Side-chain preferences of a nanobody against a MerR family regulator

The target is a MerR family transcriptional regulator from Clostridium tetani: MIKEHKLLTGLSAKTIRFYESEDLICVKRNSNTYREYDDKNIDELRRIKILRKLDVLISKIKELNDGKTSLHDIFQAELKKLDENQLNLELKKSIIKLFLIIPLF

The starting binder is a nanobody: QVQLQESGGGLVQAGGSLRLSCAASGSTSSIEDEGWYRQAPGKEREFVAAISSNGKTNYRDSVKGRFTISRDNAKNTVYLQMNSLKPEDTAVYYCAAEVDPNGDYSKYWGQGTQVTVSS

Computed backbone of the complex, before any changes:
């Protein structure tokens, strides 16, 4: 019987199986061929969930798991992108505020 | 459902360029990551490049600086510009899209396009 760990991770069984198929986690099978999720798998799934919420590419998460990059480097790159987006949003807001004062028509 | 159709493959001499296209149709608003993979005969399919809905990109090390992935949202099309092609780039190139509407991840594949780089 396949166990769902949705309450522990908040992820659907389909999503967890997708991450397994992408080699982001390795799930052992018991003597009855059912998947057995251990505490390492739960921690791994929670980490992946956070990274996906930050819009980190699946391919980049694979590089993390393969040791080709680090969490530190991933988070620094994400922070740099967020800072750039913030500056762009502030510029757009300033332009819009100007034209609310100076009608074009 | 998402359908992906690749185009732009062909035969090219080493040092040449090709531009692959991947047109997406169907429920395209739920696409999060799109990318390119390749498979040479007798080898495993390998990652080439990916782009997120927010424009973040990632590349296989061996293609960095030579390949560029981009997206035209108006056409629902992802491009792979391949410059400075080498014989080792010869493979069938597959487009893939990762869809996550409410945490139910799915992955869709195109049928592939052949790229052959002659020495």
């Amino acid at each position: 019987m396949i166990k769902e760990h949705k309450l522990l991770t908040g992820l659907s069984a389909k999503t967890i199986r997708f991450y397994e198929s992408e080699d982001l986690i390795c799930v052992k099978r018991n003597s009855n061929t059912y998947r057995e999720y251990d505490d390492k798998n739960i921690d791994e799934l929670r980490r992946i969930k956070i990274l996906r919420k930050l819009d980190v590419l699946i391919s980049k998460i694979k590089e993390l798991n393969d040791g080709k990059t680090s969490l530190h480097d991933i988070f620094q790159a994400e922070l740099k992108k967020l800072d750039e987006n913030q500056l762009n949003l502030e510029l757009k807001k300033s332009i819009i505020k100007l034209f609310l004062i100076i009608p074009l028509f | 459902q998402v359908q992906l159709q690749e185009s732009g493959g062909g035969l090219v001499q080493a040092g040449g360029s090709l531009r692959l296209s991947c047109a997406a149709s169907g429920s395209t608003s739920s696409i999060e990551d799109e990318g390119w993979y390749r498979q040479a005969p007798g080898k495993e399919r390998e990652f080439v490049a990916a782009i997120s809905s927010n424009g973040k990109t990632n590349y296989r090390d061996s293609v960095k600086g030579r390949f560029t992935i981009s997206r035209d949202n108006a056409k629902n099309t992802v491009y792979l510009q391949m410059n400075s092609l080498k014989p080792e780039d010869t493979a069938v190139y597959y487009c893939a899209a990762e869809v996550d509407p409410n945490g139910d991840y799915s992955k869709y594949w195109g049928q592939g396009t052949q790229v052959t780089v002659s020495s």

The site is largely helical. The binder's CDR3 loop faces target Ser12, Lys14, Thr15, Phe18 and Glu22, CDR1 meets target Arg52, and CDR2 lies along the target from Asp55 to Glu63, reaching Glu78. Numbering is sequential along each chain and follows no antibody scheme. All structures and binding outcomes here are computed, not measured. Each step edits the best design so far and is compared with it.

In the first step, changing asparagine 58 to arginine, glycine 103 to aspartate and serine 106 to proline appears detrimental to predicted binding. Asn58 hydrogen-bonds to target Ser59, Lys60 and Glu63, the Gly103 backbone to target Ser12 and Thr15, and Ser106 to target Lys14. The variant cannot be placed reliably, so the damage is not traceable to one edit, and the starting design stays.

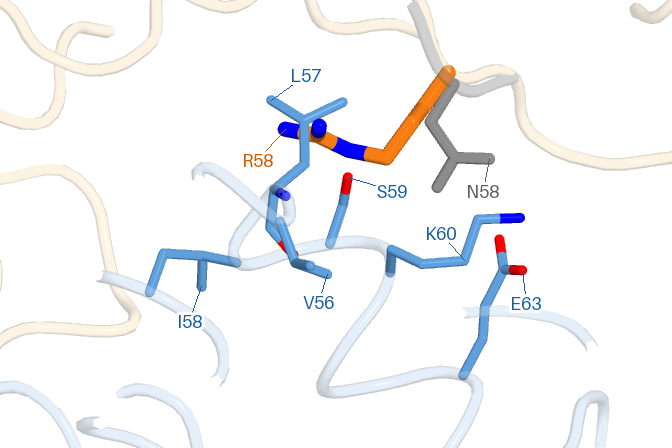
Asparagine 58 (gray) to arginine (orange), overlaid on the earlier pose beside target Ser59, Lys60 and Glu63 (blue). Dashes in these pictures mark polar contacts in a single prediction; the discussion ignores those that don't recur across predictions.

Aspartate 33 to proline, isoleucine 51 to leucine and asparagine 54 to arginine likely give a poorer binder, by prediction, and are dropped. The new pose is uncertain. Proline cannot reproduce the salt bridge from Asp33 to target Arg52, although the hydrogen bond from Asn54 to target Asp55 is also at stake. Ile51 only grazes target Leu57.

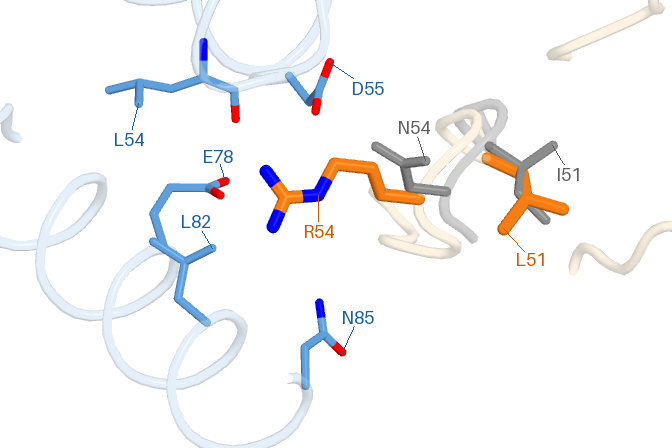
Asparagine 54 to arginine and isoleucine 51 to leucine, overlaid on the earlier pose near target Asp55 and Glu78.

As far as modelled binding goes, lysine 56 to leucine is beneficial, and it is carried forward. Lysine forms a salt bridge with target Glu78 and hydrogen-bonds to the target backbone at Leu54 and Asp55. Leucine instead rests against target Ala77, Glu78 and Lys81, whose hydrocarbon portions may suit a nonpolar partner. Elsewhere, binder Asn54 gains bonds to target Glu78 and Asn85, and binder Glu98 pairs with target Arg52, while binder Asp33 loses its bond to the backbone of target Ile58.

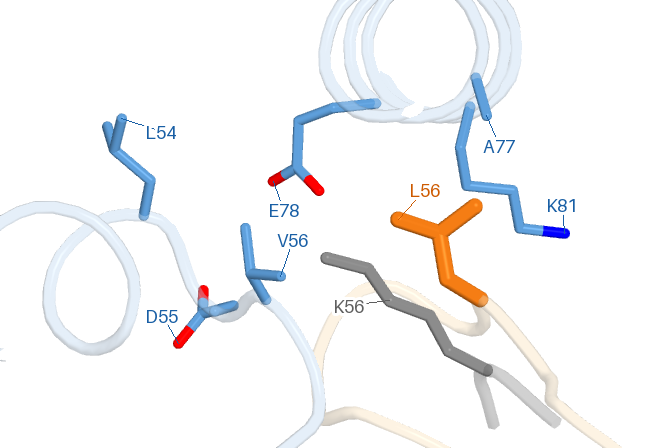
Lysine 56 to leucine, with target Ala77, Glu78 and Lys81.

Introduced into the binder, asparagine 58 to isoleucine severely compromises predicted affinity and is discarded. No dependable pose emerges, but a branched hydrocarbon cannot supply asparagine's hydrogen bonds to target Ser59, Lys60 and Glu63.

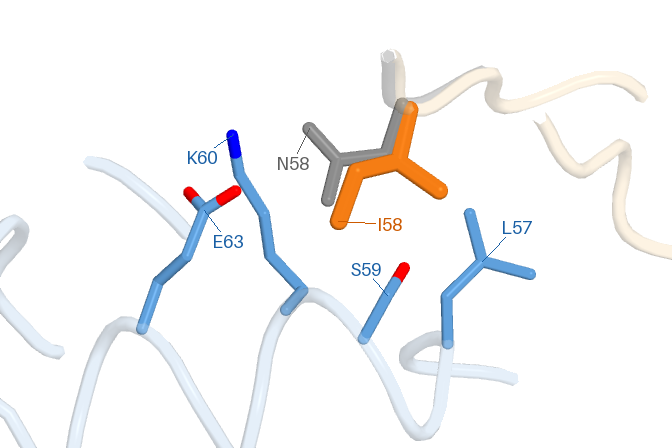
Asparagine 58 to isoleucine, overlaid on the earlier pose beside target Ser59, Lys60 and Glu63.

Together, serine 53 to histidine, asparagine 54 to glutamate and tyrosine 105 to phenylalanine make predicted binding weaker and are not kept. His53 bonds to target Asp55 only through backbone, and Glu54 brings a negative charge near that aspartate while losing the bond to target Glu78. Phe105 still lies against target Thr15 and Phe18 but gives up Tyr19 and the hydrogen bond to Arg52. Charge repulsion is one plausible cause.

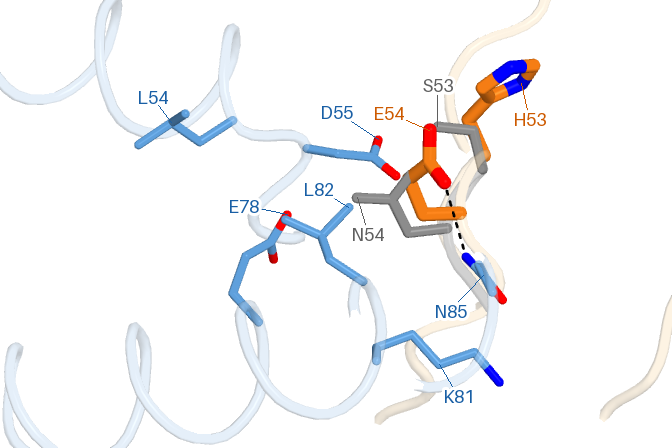
Asparagine 54 to glutamate and serine 53 to histidine, with target Asp55, Glu78 and Asn85.

Once asparagine 54 to glycine, proline 101 to glutamate and tyrosine 105 to methionine are introduced, the nanobody is predicted to bind more tightly, and all are retained. Gly54 keeps only backbone bonds to target Asp55 and Asn85, and Glu101, like the proline, makes no lasting contact. Met105 makes the same contacts as the phenylalanine just tried, so tyrosine's bond to target Arg52 seems dispensable. Binder Ser52 gains a bond to target Asp55, and binder Asp33 regains target Ile58, while binder Glu98 loses its salt bridge. Glycine may help CDR2 settle, but no edit is isolated.

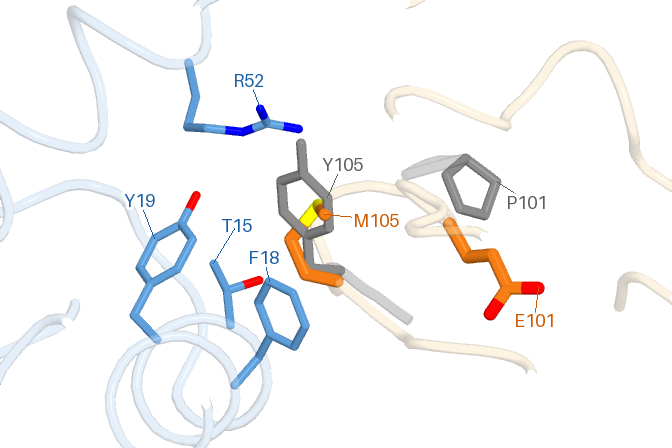
Tyrosine 105 to methionine and proline 101 to glutamate, with target Thr15, Phe18, Tyr19 and Arg52.

Changing glutamate 98 to aspartate and serine 106 to arginine appears beneficial to computed binding, and both edits go forward. The shorter acid stays against target Phe18 and near Glu22 but no longer reaches target Ile58. Arg106 gives up serine's hydrogen bond to target Lys14 and merely brushes Phe18. These contacts do not explain the gain.

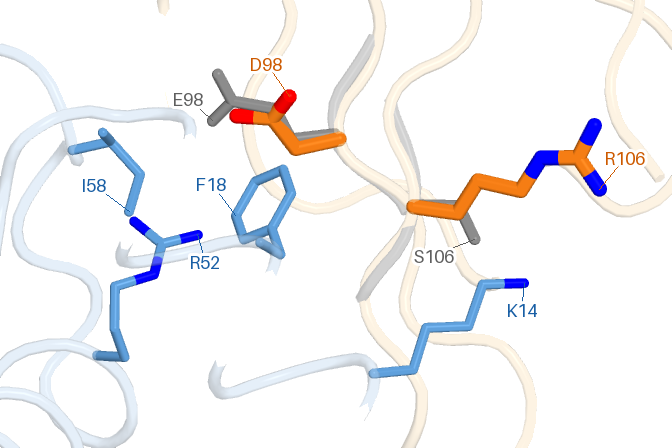
Glutamate 98 to aspartate and serine 106 to arginine, with target Lys14, Phe18 and Ile58.

Aspartate 33 to glutamate, asparagine 58 to tyrosine and glycine 103 to arginine are expected to give a far poorer binder and are set aside. Each enlarges a residue engaged in polar bonds: Asp33 with target Arg52 and Ile58, Asn58 with target Ser59 and Glu63, and Gly103 with target Ser12 and Thr15. Crowding is plausible, though there is no trustworthy pose to show it.

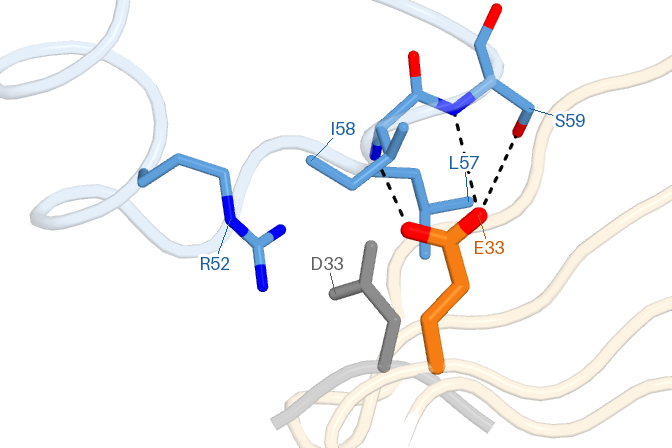
Aspartate 33 to glutamate, with target Arg52, Leu57 and Ile58.

For predicted binding, aspartate 98 to asparagine is neutral, so aspartate stays. The amide keeps the contact with target Phe18 and removes a like charge near target Glu22, while binder Asp33 loses its bond to target Ile58. Relieving that repulsion apparently brings no net benefit.

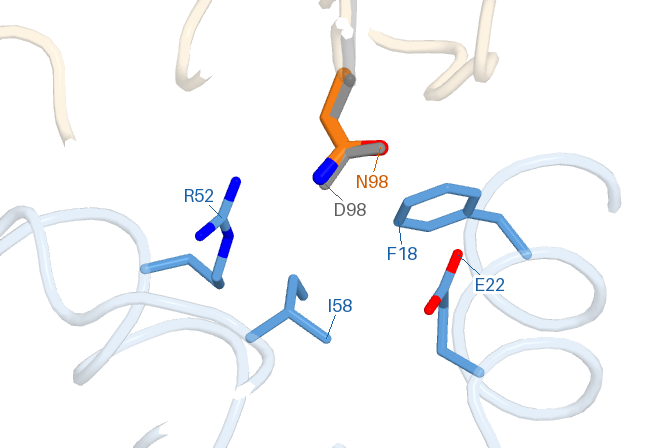
Aspartate 98 to asparagine, with target Phe18 and Glu22.

Asparagine 58 to tryptophan gives a computed affinity that is badly compromised, and it is rejected. The binding geometry is unresolved, but the bulky ring probably cannot replace the small amide bonded to target Ser59 and Glu63.

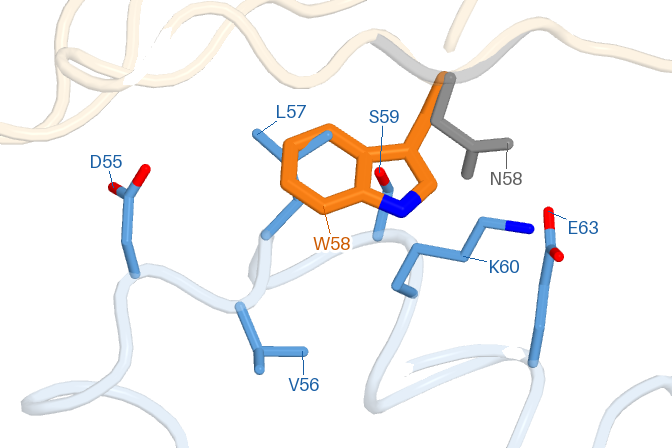
Asparagine 58 to tryptophan, overlaid on the earlier pose beside target Ser59, Lys60 and Glu63.

Aspartate 98 to isoleucine makes modelled binding little different and is not adopted. Isoleucine touches target Ile58 as well as Phe18, while binder Gly54 loses its bond to target Asn85. Acidic, amide and nonpolar side chains of similar length thus fare alike here.

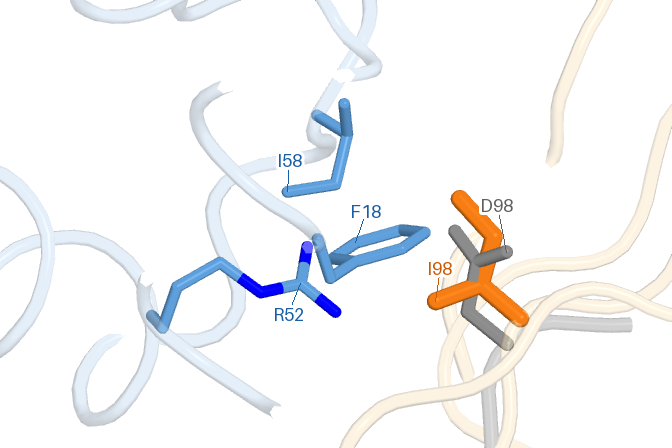
Aspartate 98 to isoleucine, with target Phe18, Arg52 and Ile58.

Once leucine 56 to serine, asparagine 102 to aspartate and methionine 105 to glutamate are introduced, the design becomes a weaker predicted binder and is dropped. Ser56 trades packing against target Glu78 and Lys81 for a hydrogen bond to Glu78, and position 102 still has no stable partner. Glu105 adds a hydrogen bond to target Tyr19 and a salt bridge to target Arg52, but binder Asp33 and Asp98 lose target Ile58 and Phe18, respectively. The new polar bonds may not repay the lost packing and the cost of stripping water from a charge.

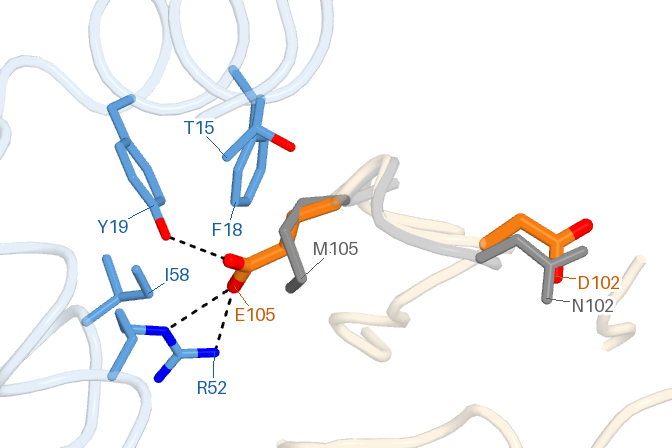
Methionine 105 to glutamate and asparagine 102 to aspartate, with target Phe18, Tyr19 and Arg52.

Changing alanine 50 to tryptophan, serine 52 to asparagine and aspartate 104 to histidine appears detrimental to modelled binding, and none is kept. The small Ala50 and Ser52 sit against target Leu57, while Asp104 bonds to target Ser12 and lies along Lys14. Larger residues may not fit, but the variant's placement is too uncertain to tell.

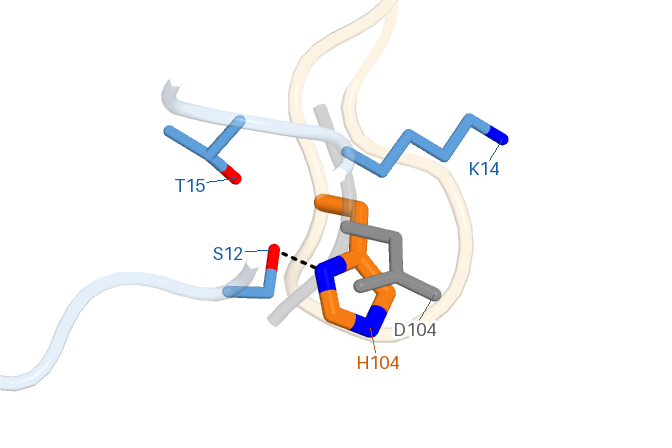
Aspartate 104 to histidine, with target Ser12, Lys14 and Thr15.

Tyrosine 59 to phenylalanine is predicted to be on par with the best design so far, which stands. Either ring only skims target Glu63, suggesting that the hydroxyl contributes little.

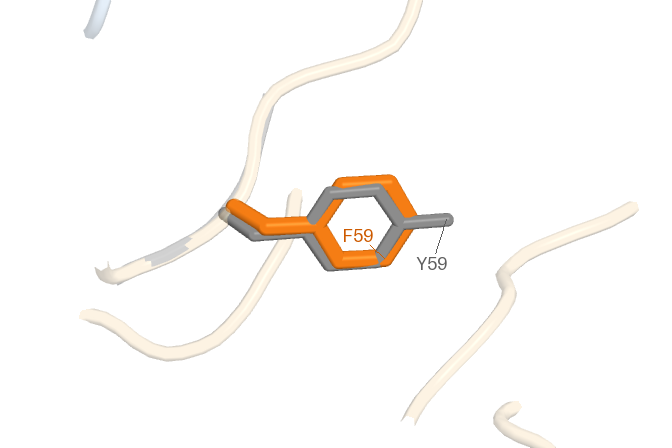
Tyrosine 59 to phenylalanine, with no target residue near enough to draw.

As far as computed binding goes, arginine 106 to glutamate with lysine 107 to tyrosine is strongly detrimental, and both are discarded. Glu106 gains a salt bridge to target Lys14, whereas Tyr107 lies against target Phe18 and Glu22 without lysine's salt bridge to the latter. Binder Asp98 also shifts from target Phe18 to Arg52. Positive charge near target Glu22 may matter, although the edits are not tested separately.

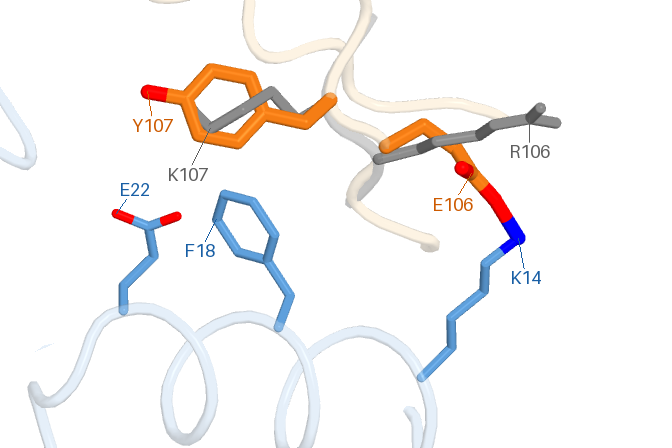
Lysine 107 to tyrosine and arginine 106 to glutamate, with target Lys14, Phe18 and Glu22.

Introduced together, glycine 55 to glutamine and aspartate 104 to serine lower the expected affinity and are not retained. Binder position 55 remains marginal to target Asp55 and Lys81, and Ser104 preserves the contacts with target Ser12 and Lys14. The cost may lie in removing an acid beside that lysine, or in the lost backbone bond from binder Gly54 to target Asn85.

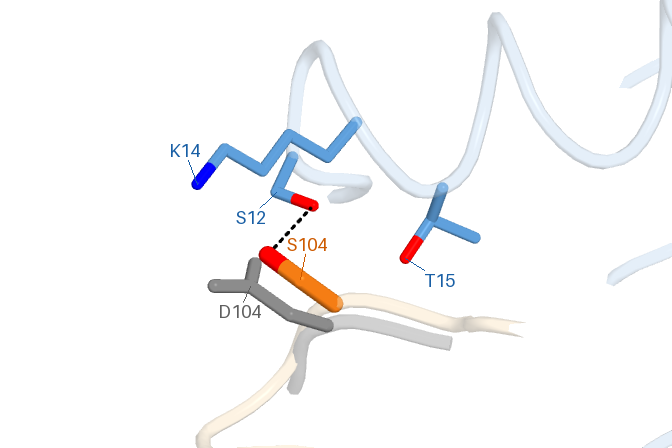
Aspartate 104 to serine, with target Ser12, Lys14 and Thr15.

Asparagine 58 to serine makes predicted binding weaker, so asparagine remains. Serine still hydrogen-bonds to target Ser59 and Glu63 and also touches Lys60, so the contacts leave the decline unexplained. Keeping those bonds may be why it costs less than isoleucine or tryptophan.

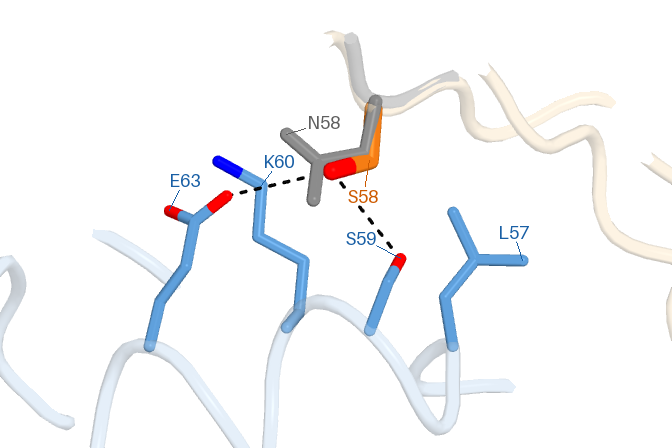
Asparagine 58 to serine, with target Ser59, Lys60 and Glu63.

The best design overall comes from the seventh step and carries Gly54, Leu56, Asp98, Glu101, Met105 and Arg106. It ranks far above the start, with a confidently predicted interface: QVQLQESGGGLVQAGGSLRLSCAASGSTSSIEDEGWYRQAPGKEREFVAAISSGGLTNYRDSVKGRFTISRDNAKNTVYLQMNSLKPEDTAVYYCAADVDENGDMRKYWGQGTQVTVSS

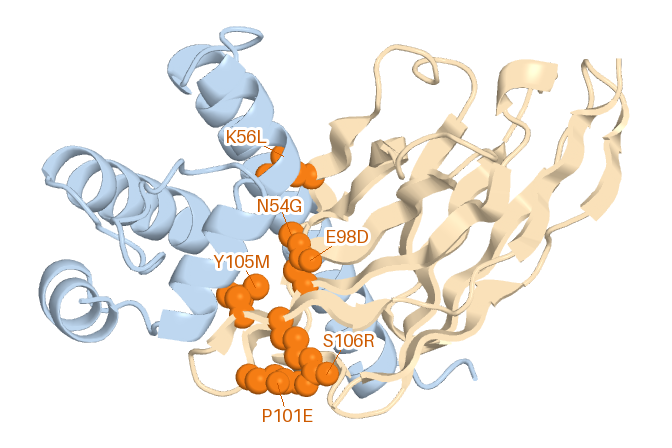
The final complex, with the target pale blue, the binder pale orange and side chains that differ from the start as orange spheres.

The predictions favor, most clearly, asparagine at binder position 58, bonded to target Ser59 and Glu63, and leucine over lysine at 56, against target Glu78 and Lys81. On the less direct evidence of contacts and combined edits, they favor acids at 32 and 33 facing target Arg52, small residues at 50 and 52 against target Leu57, and glycine at 54 beside target Asp55. In CDR3 they favor Gly103 and Asp104 near target Ser12, methionine at 105 over target Thr15 and Phe18, and lysine at 107 paired with target Glu22. Binder positions 59 and 98 tolerate some variation. The predictions argue against bulky or nonpolar residues at 58 and, more tentatively, against an acid at 54, a loss of positive charge at 106 and 107, and trading nonpolar packing for extra polar bonds.